Researcher: The target is the flagellar biosynthesis protein FlgN from Pseudoalteromonas.

Target sequence: MDDLANVSHVIDLLNEQKGNLAQLSLVLTNELAAISSRNADSLTDSATTKLDILKKVQNVDKRLAHYGLAKMIQSVTEVDELIKEVKDELAACQKQNDINAHAAHQTHVAVNKVKDILLGSKLSLTYDKKGAATGNSTLGKGIKA

Starting minibinder sequence: MDKKSEKRIKEFIKEFEKQIKEEEKIIKELEEIQKNPPNDEETRKDLLLTIHLFAASIEQNKTLLNFLAILNGDDEDSEKKKKIIKKKK

The two are predicted to dock like this:
Amino acid sequence: MDDLANVSHVIDLLNEQKGNLAQLSLVLTNELAAISSRNADSLTDSATTKLDILKKVQNVDKRLAHYGLAKMIQSVTEVDELIKEVKDELAACQKQNDINAHAAHQTHVAVNKVKDILLGSKLSLTYDKKGAATGNSTLGKGIKA
Amino acid sequence: MDKKSEKRIKEFIKEFEKQIKEEEKIIKELEEIQKNPPNDEETRKDLLLTIHLFAASIEQNKTLLNFLAILNGDDEDSEKKKKIIKKKK
């Protein structure tokens, strides 16, 4: 494979990855809305879409790993400029995901609700674990903001 | 590689690693509770949804961290990675 074909393939892959990251950023914005509304179907759809995009990212990663980008960055201006653009998209995704994770934590959906369930389950464990819980638990409520 | 680029790369790696560490702690707690799930159907659904959310977020952060390593071009040369990773050990 000659060097010109390799540079062309890398540029195509980096542009594909830039598009994948832009789509991931959109999914992350929708995810934040779904977290805020506590809409389980919207959250499931967002997570499924995110994983599909991540498969595309991983596929491009595998293809890029064949090319030795360090040498191309030093010698090909177009690749260097495109990597800067891709790093900007990476930063946007990282920042939005951090926002989403903090929003999920602040609504107490994950940690506080399941810790209350664990404590309730321990109190109810005086019955056989095969039987239904008979405790008068309030853990059946959804998590409120 | 100039000093501004190295600083920006270190910041990205630090933020991804911080998020992964925090989210792995949360998912570990959630998975422990899943071993004895509550009887209430709404609470079981919320638990599974929350596990799915954080699992997808962990996968995202690990995937993007790997992509960042590829962009640096230093995966096969471990000198810069050793300097960054030393702090974790």

Modeller: All structures and binding effects here are computed predictions, not measurements.

Researcher: The first mutant changes binder leucine 49 to aspartate and glutamine 60 to isoleucine, both in helix 2. Leu49 rests on target Ala40 and Leu43. Gln60 meets target Leu24, Leu28, Lys50, Leu54 and Asn97, hydrogen bonding to Lys50. What happens?

Modeller: Predicted affinity rises, and this becomes the parent sequence. The pose shifts, and Asp49 only grazes the target. Ile60 gives up the hydrogen bond and Leu28 but keeps the other contacts. A nonpolar side chain may suit those leucines, though this pair cannot separate the mutations.

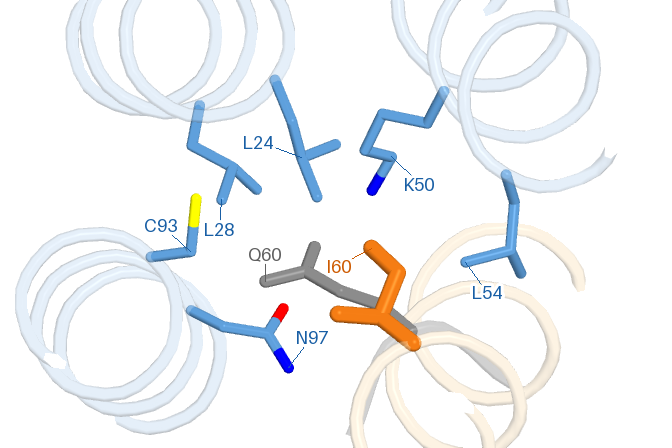
Glutamine 60 (gray) to isoleucine (orange), with target Leu24, Lys50, Leu54 and Asn97 in blue. Here and below, any dashes link polar atoms that lie close in one sampled model; the discussion ignores those that don't recur across predictions.

Researcher: What about phenylalanine 54 to tryptophan? The binder's Phe54 lies against target Ala101.

Modeller: It ranks lower. Trp54 also reaches target His105, but the pose moves, perhaps to accommodate the larger ring.

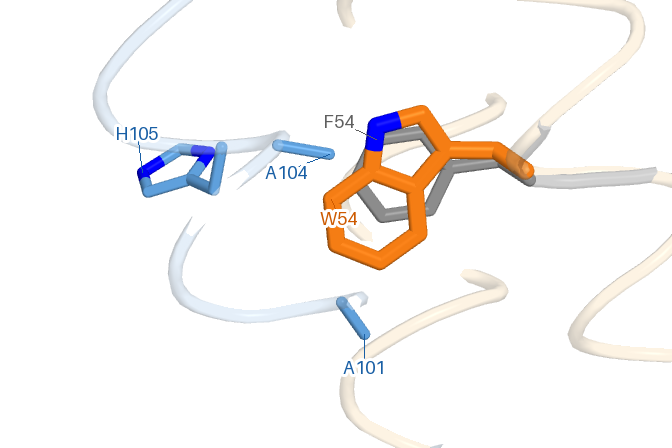
Phenylalanine 54 to tryptophan, with target Ala101, Ala104 and His105.

Researcher: And binder leucine 47 to isoleucine? Leu47, in helix 2, has no consistent contact with the target.

Modeller: Predicted affinity is essentially unchanged, so the parent sequence stays. Ile47 finds no steady partner either, which probably explains the indifference.

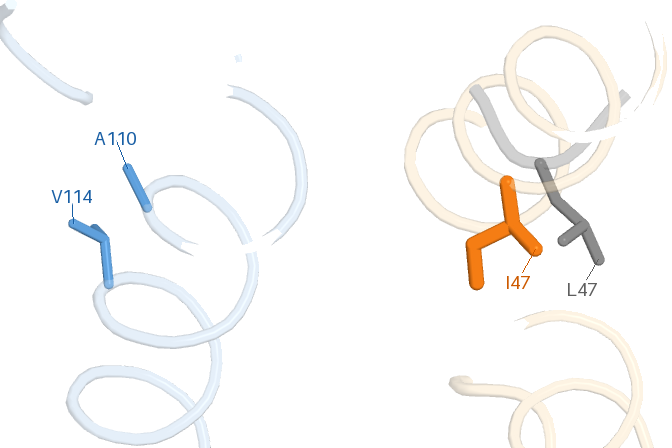
Leucine 47 to isoleucine, with target Ala110 and Val114.

Researcher: Binder Leu53 touches target Glu31, Ile35 and Ala104. How does leucine 53 to phenylalanine fare?

Modeller: It outperforms the parent sequence in silico and replaces it. Phe53 keeps those partners and adds target Asn100 and Ala101, while binder Phe54 gains Ala104 and binder Leu64 gains Cys93. The broad ring seems to fill the space beside the small alanines more completely.

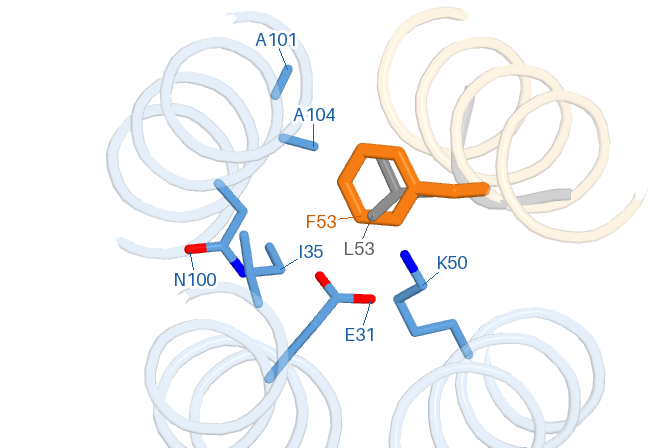
Leucine 53 to phenylalanine, with target Glu31, Ile35, Asn100, Ala101 and Ala104.

Researcher: Suppose binder phenylalanine 16 goes to tyrosine and glutamate 59 to aspartate. Phe16, in helix 1, sits on target Leu90 and Gln94, and Glu59 on target Leu54.

Modeller: That mutant ranks far lower. Its placement on the target is too uncertain to read contacts from, and the pair alone cannot show which mutation is responsible.

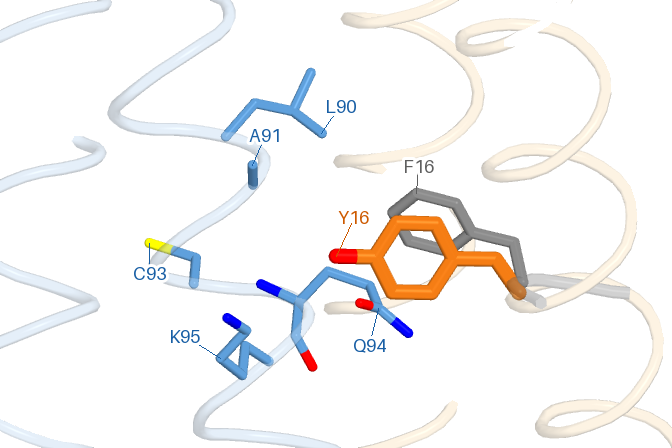
Phenylalanine 16 to tyrosine, with the mutant laid onto the parent's pose near target Leu90 and Gln94.

Researcher: Binder Thr63 contacts target Leu54, Val57 and Gln58, with a hydrogen bond to Gln58. What does threonine 63 to isoleucine do?

Modeller: Predicted affinity falls. Ile63 has the same neighbors but no hydroxyl for that bond. Binder Asn61 also loses its bond to target Asn97, and binder Leu64 leaves Cys93. Threonine probably fits because it offers both a methyl group for packing and a polar partner for Gln58.

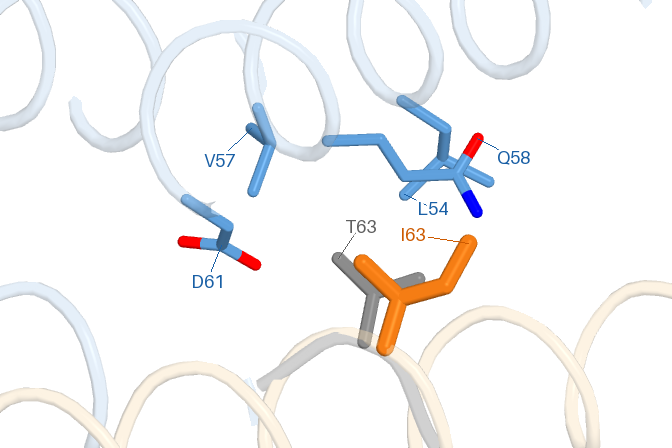
Threonine 63 to isoleucine, with target Leu54, Val57 and Gln58.

Researcher: How about binder leucine 64 to isoleucine? Leu64 nestles against target Leu90 and Cys93.

Modeller: It underperforms by a wide margin in silico. Ile64 trades Cys93 for Gln94, and binder Phe12 and Phe16 both lose target Leu90. A new salt bridge from binder Lys45 to target Asp41 does not compensate. Branching next to the backbone may disrupt how both helices pack around Leu90.

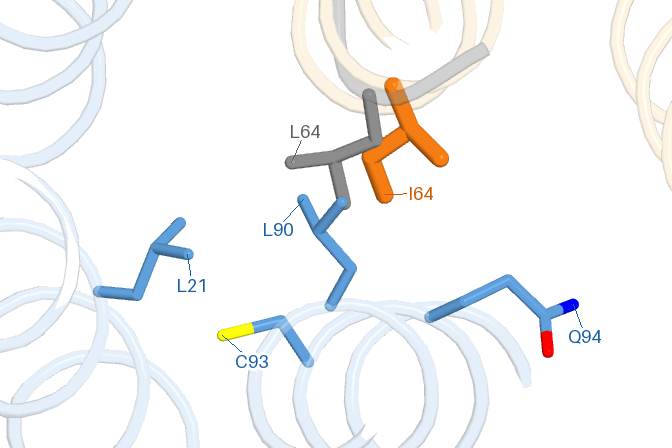
Leucine 64 to isoleucine, with target Leu90, Cys93 and Gln94.

Researcher: Take binder phenylalanine 12 to leucine with phenylalanine 53 to glutamine. Phe12, in helix 1, covers target Leu90, Ala91 and Gln94, while Phe53 spans Glu31, Ile35, Asn100, Ala101 and Ala104.

Modeller: Predicted affinity falls sharply. Leu12 retains only Ala91. Gln53 hydrogen bonds to Glu31 and touches Ile35, but loses the rest. Reduced nonpolar coverage is a likely cause, although I cannot divide it between the sites.

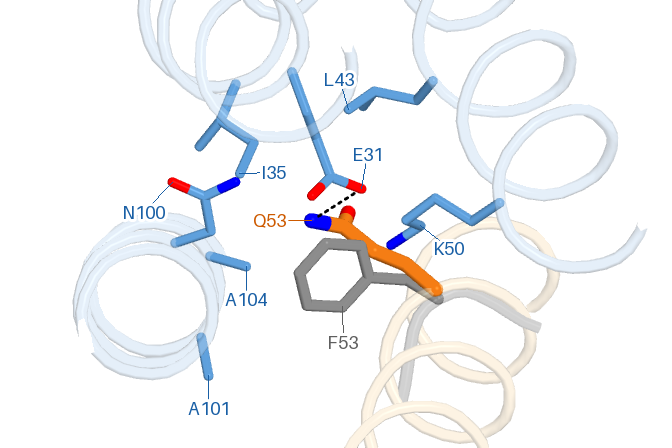
Phenylalanine 53 to glutamine, with target Glu31, Ile35, Asn100, Ala101 and Ala104.

Researcher: What about binder phenylalanine 16 to tyrosine alone, where the ring meets target Leu90 and Gln94?

Modeller: It ranks much lower. Tyr16 keeps both contacts, but the pose shifts and binder Phe12 comes away from target Leu90, Ala91 and Gln94. There may be no room for the hydroxyl. This mutation could account for the earlier drop without Asp59.

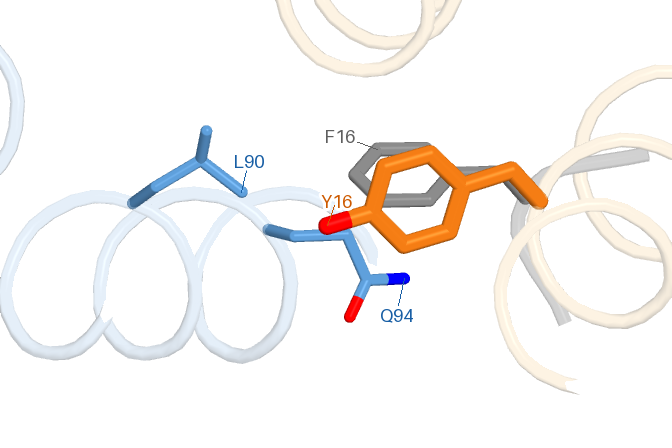
Phenylalanine 16 to tyrosine, with target Leu90 and Gln94.

Researcher: Now binder leucine 30 to serine and leucine 64 to glutamine. Leu30, in helix 1, leans on target His108, and Leu64 on target Leu90 and Cys93.

Modeller: The mutant underperforms heavily in silico and docks differently, with Gln64 on target Leu43 and Ser30 just brushing Gln58. Replacing nonpolar contacts with polar groups plausibly undermines the original arrangement, but neither mutation is isolated.

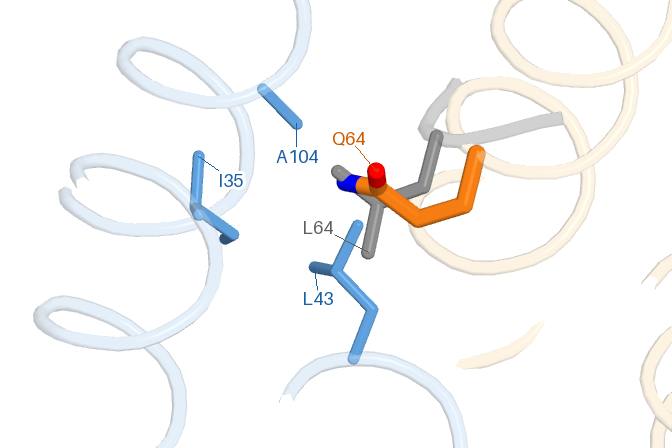
Leucine 64 to glutamine, with the parent laid onto the mutant's pose near target Ile35, Leu43 and Ala104.

Researcher: And binder phenylalanine 12 to leucine together with phenylalanine 16 to tyrosine? Both rings touch target Leu90 and Gln94, and Phe12 also meets Ala91.

Modeller: Predicted affinity falls steeply, and no reliable binding arrangement emerges. Tyr16 is already costly alone, so this says little about Leu12.

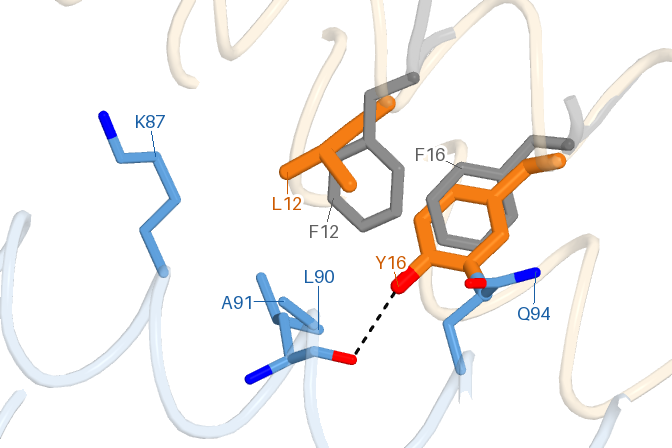
Phenylalanine 12 to leucine and phenylalanine 16 to tyrosine, with target Lys87, Leu90, Ala91 and Gln94.

Researcher: What comes of binder leucine 30 to isoleucine plus glutamate 59 to arginine? The old residues contact target His108 and Leu54, respectively.

Modeller: The pair ranks lower. In a shifted pose, Ile30 has no lasting contact and Arg59 lies on target Leu51 instead. Either lost contact might matter, as might the reversed charge.

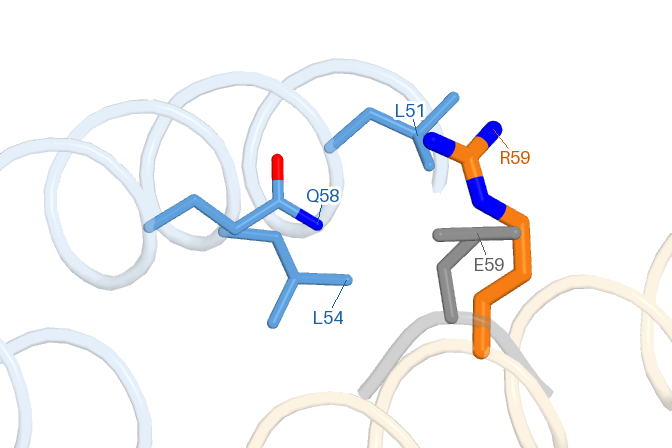
Glutamate 59 to arginine, with target Leu51, Leu54 and Gln58.

Researcher: Binder Leu68, in helix 2, also touches target Leu90. How does leucine 68 to isoleucine compare?

Modeller: It underperforms in silico. Ile68 still meets Leu90, but binder Leu64 slips off target Cys93. The different branching may unsettle nearby packing, though the contacts explain little.

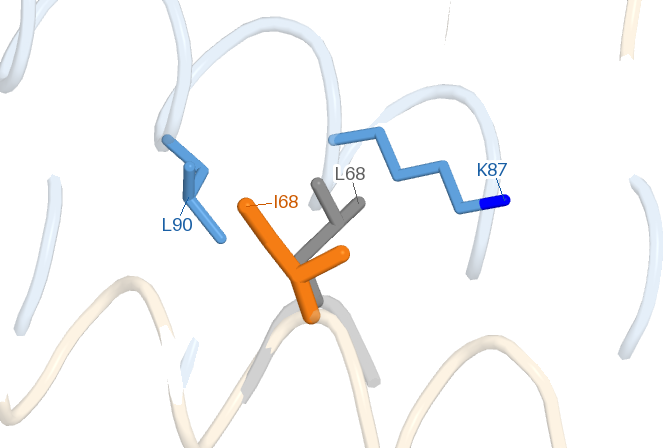
Leucine 68 to isoleucine, with target Lys87 and Leu90.

Researcher: What about binder phenylalanine 53 to tyrosine, amid its target partners Glu31, Ile35, Asn100, Ala101 and Ala104?

Modeller: Predicted affinity falls. Tyr53 keeps them all and hydrogen bonds to the backbone of Asn100 and Ala101. However, the pose shifts and binder Asn61 loses its bond to target Asn97. Making room for the hydroxyl may cost more than its bonds return.

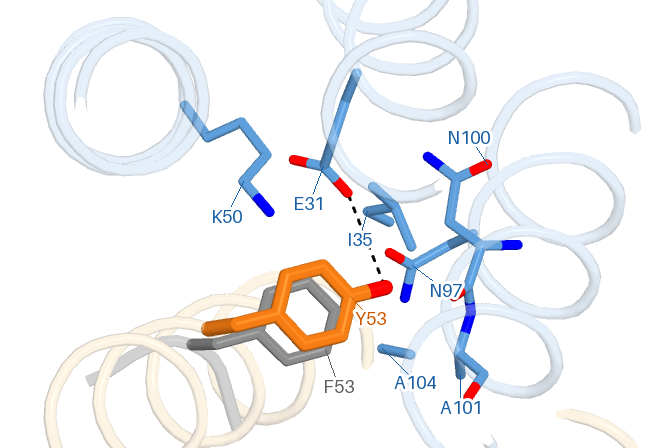
Phenylalanine 53 to tyrosine, with target Glu31, Ile35, Asn97, Asn100, Ala101 and Ala104.

Researcher: Consider binder glutamine 19 to asparagine and serine 57 to glycine. Gln19 hydrogen bonds to target Asp98, and Ser57 to target Asn97 through both side chain and backbone.

Modeller: This mutant ranks lower, with some movement of the pose. The shorter Asn19 touches Asp98 without bonding, and Gly57 keeps only the backbone bond. Either loss could contribute, as could glycine's tendency to loosen a helix.

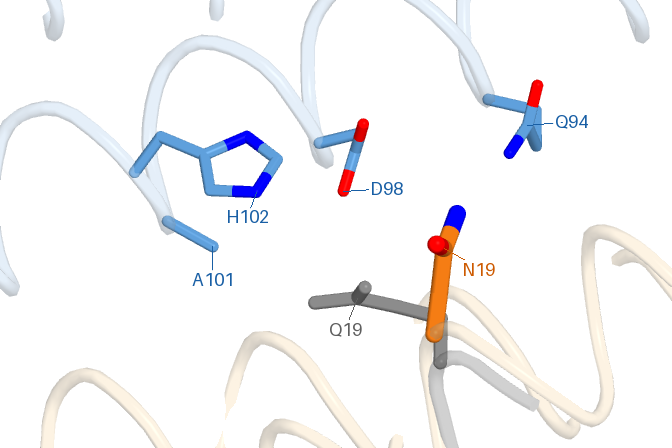
Glutamine 19 to asparagine, with target Gln94, Asp98, Ala101 and His102.

Researcher: And binder aspartate 46 to glutamate? Asp46, in helix 2, hardly reaches target Lys115.

Modeller: It ranks about level and is not carried forward. Glu46 rests on target Val111, apparently too peripheral a contact to matter.

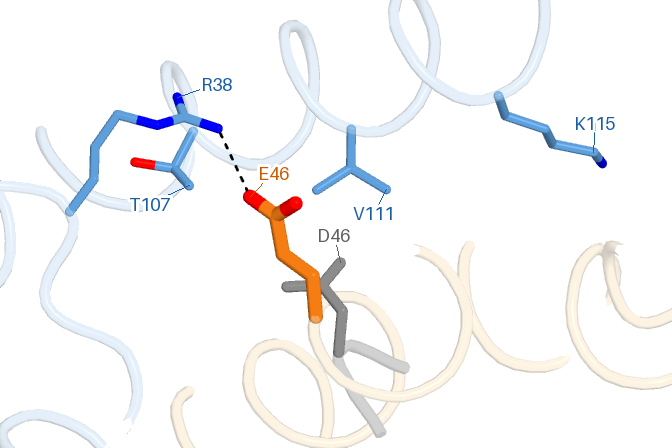
Aspartate 46 to glutamate, with target Val111 and Lys115.

Researcher: How about binder phenylalanine 16 to leucine with phenylalanine 53 to valine? Phe16 covers target Leu90 and Gln94, and Phe53 bridges Glu31 and Ile35 to Asn100, Ala101 and Ala104.

Modeller: Predicted affinity falls a long way. The pose shifts, leaving Leu16 with only Gln94 and Val53 with only Ala104. Salt bridges form elsewhere, but binder Glu23 also approaches the like-charged target Asp98. The smaller side chains probably underfill their sites, though their separate costs are unknown.

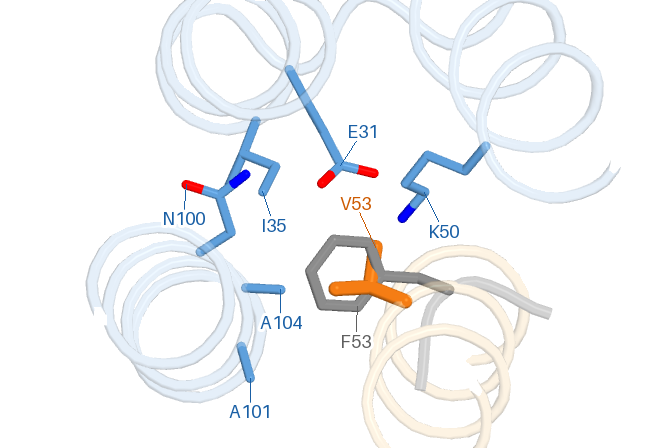
Phenylalanine 53 to valine, with target Glu31, Ile35, Asn100, Ala101 and Ala104.

Researcher: What if binder aspartate 49 goes back to leucine? Asp49 merely skims target Thr44.

Modeller: Predicted affinity holds roughly steady, so Asp49 stays. Leu49 regains target Ala40 and Leu43 without evident benefit. That points to Ile60 as the source of the first mutant's gain, although the parent sequence has changed since.

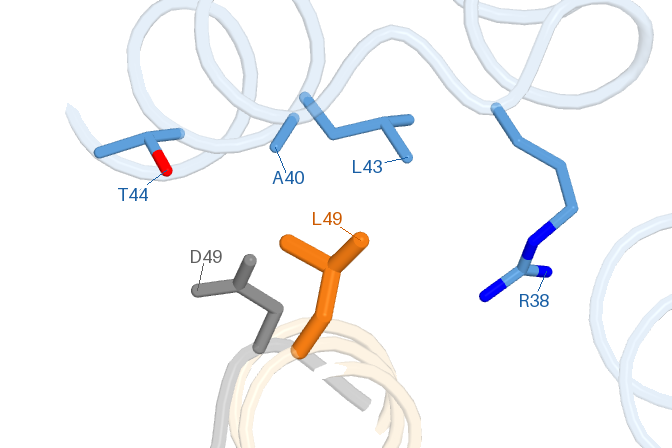
Aspartate 49 to leucine, with target Ala40, Leu43 and Thr44.

Researcher: And binder phenylalanine 12 to tryptophan, where the ring lies over target Leu90, Ala91 and Gln94?

Modeller: It ranks higher and becomes the parent sequence. Trp12 keeps Leu90 and Ala91, extends to Lys87 and hydrogen bonds to Gln94, though binder Leu68 loses Leu90. The indole likely helps by combining a wider nonpolar face with a hydrogen bond donor.

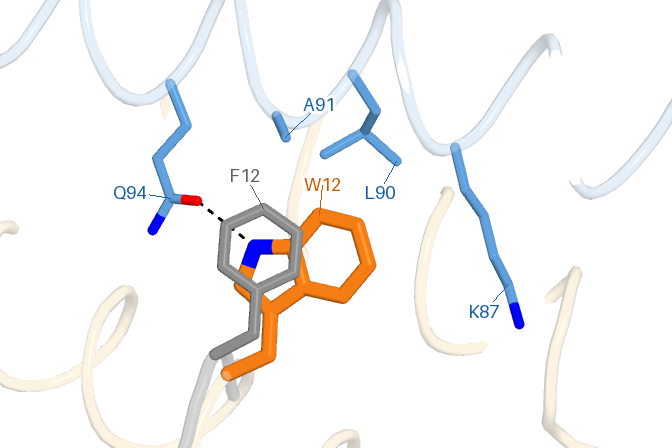
Phenylalanine 12 to tryptophan, with target Lys87, Leu90, Ala91 and Gln94.

Researcher: Which design is best overall?

Modeller: That last mutant, which carries Trp12, Asp49, Phe53 and Ile60. It ranks far higher than the starting design, and its interface is predicted with confidence.

Final sequence: MDKKSEKRIKEWIKEFEKQIKEEEKIIKELEEIQKNPPNDEETRKDLLDTIHFFAASIEINKTLLNFLAILNGDDEDSEKKKKIIKKKK

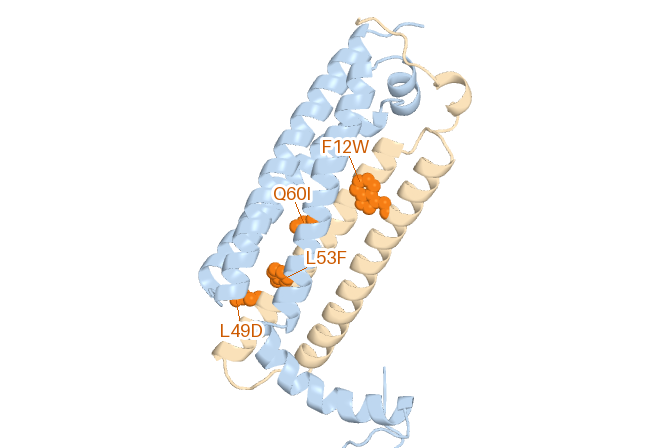
The final complex, with the target pale blue, the binder pale orange and side chains that differ from the start as orange spheres.

Researcher: What does this target want from a binder?

Modeller: The predictions favor closely fitted nonpolar side chains. Around target Leu90, that means tryptophan at binder position 12, phenylalanine at 16 and leucine at 64. They also favor phenylalanine at 53, between target Ile35 and Ala104, and probably isoleucine at 60, against target Leu24 and Leu54. Binder Phe67 and Leu71 extend the interface, though neither is varied here.

Small polar residues are worth keeping where they have partners: binder Thr63 with target Gln58 and, less directly supported, binder Ser57 and Asn61 with target Asn97. Binder positions 46, 47 and 49 tolerate the mutations tried.

The predictions disfavor tyrosine at binder positions 16 and 53, tryptophan at 54, and isoleucine at 63, 64 and 68. Shrinking the rings at 12, 16 or 53 also looks costly, on evidence from paired mutations. An added contact or hydrogen bond may not pay if it disturbs the surrounding fit.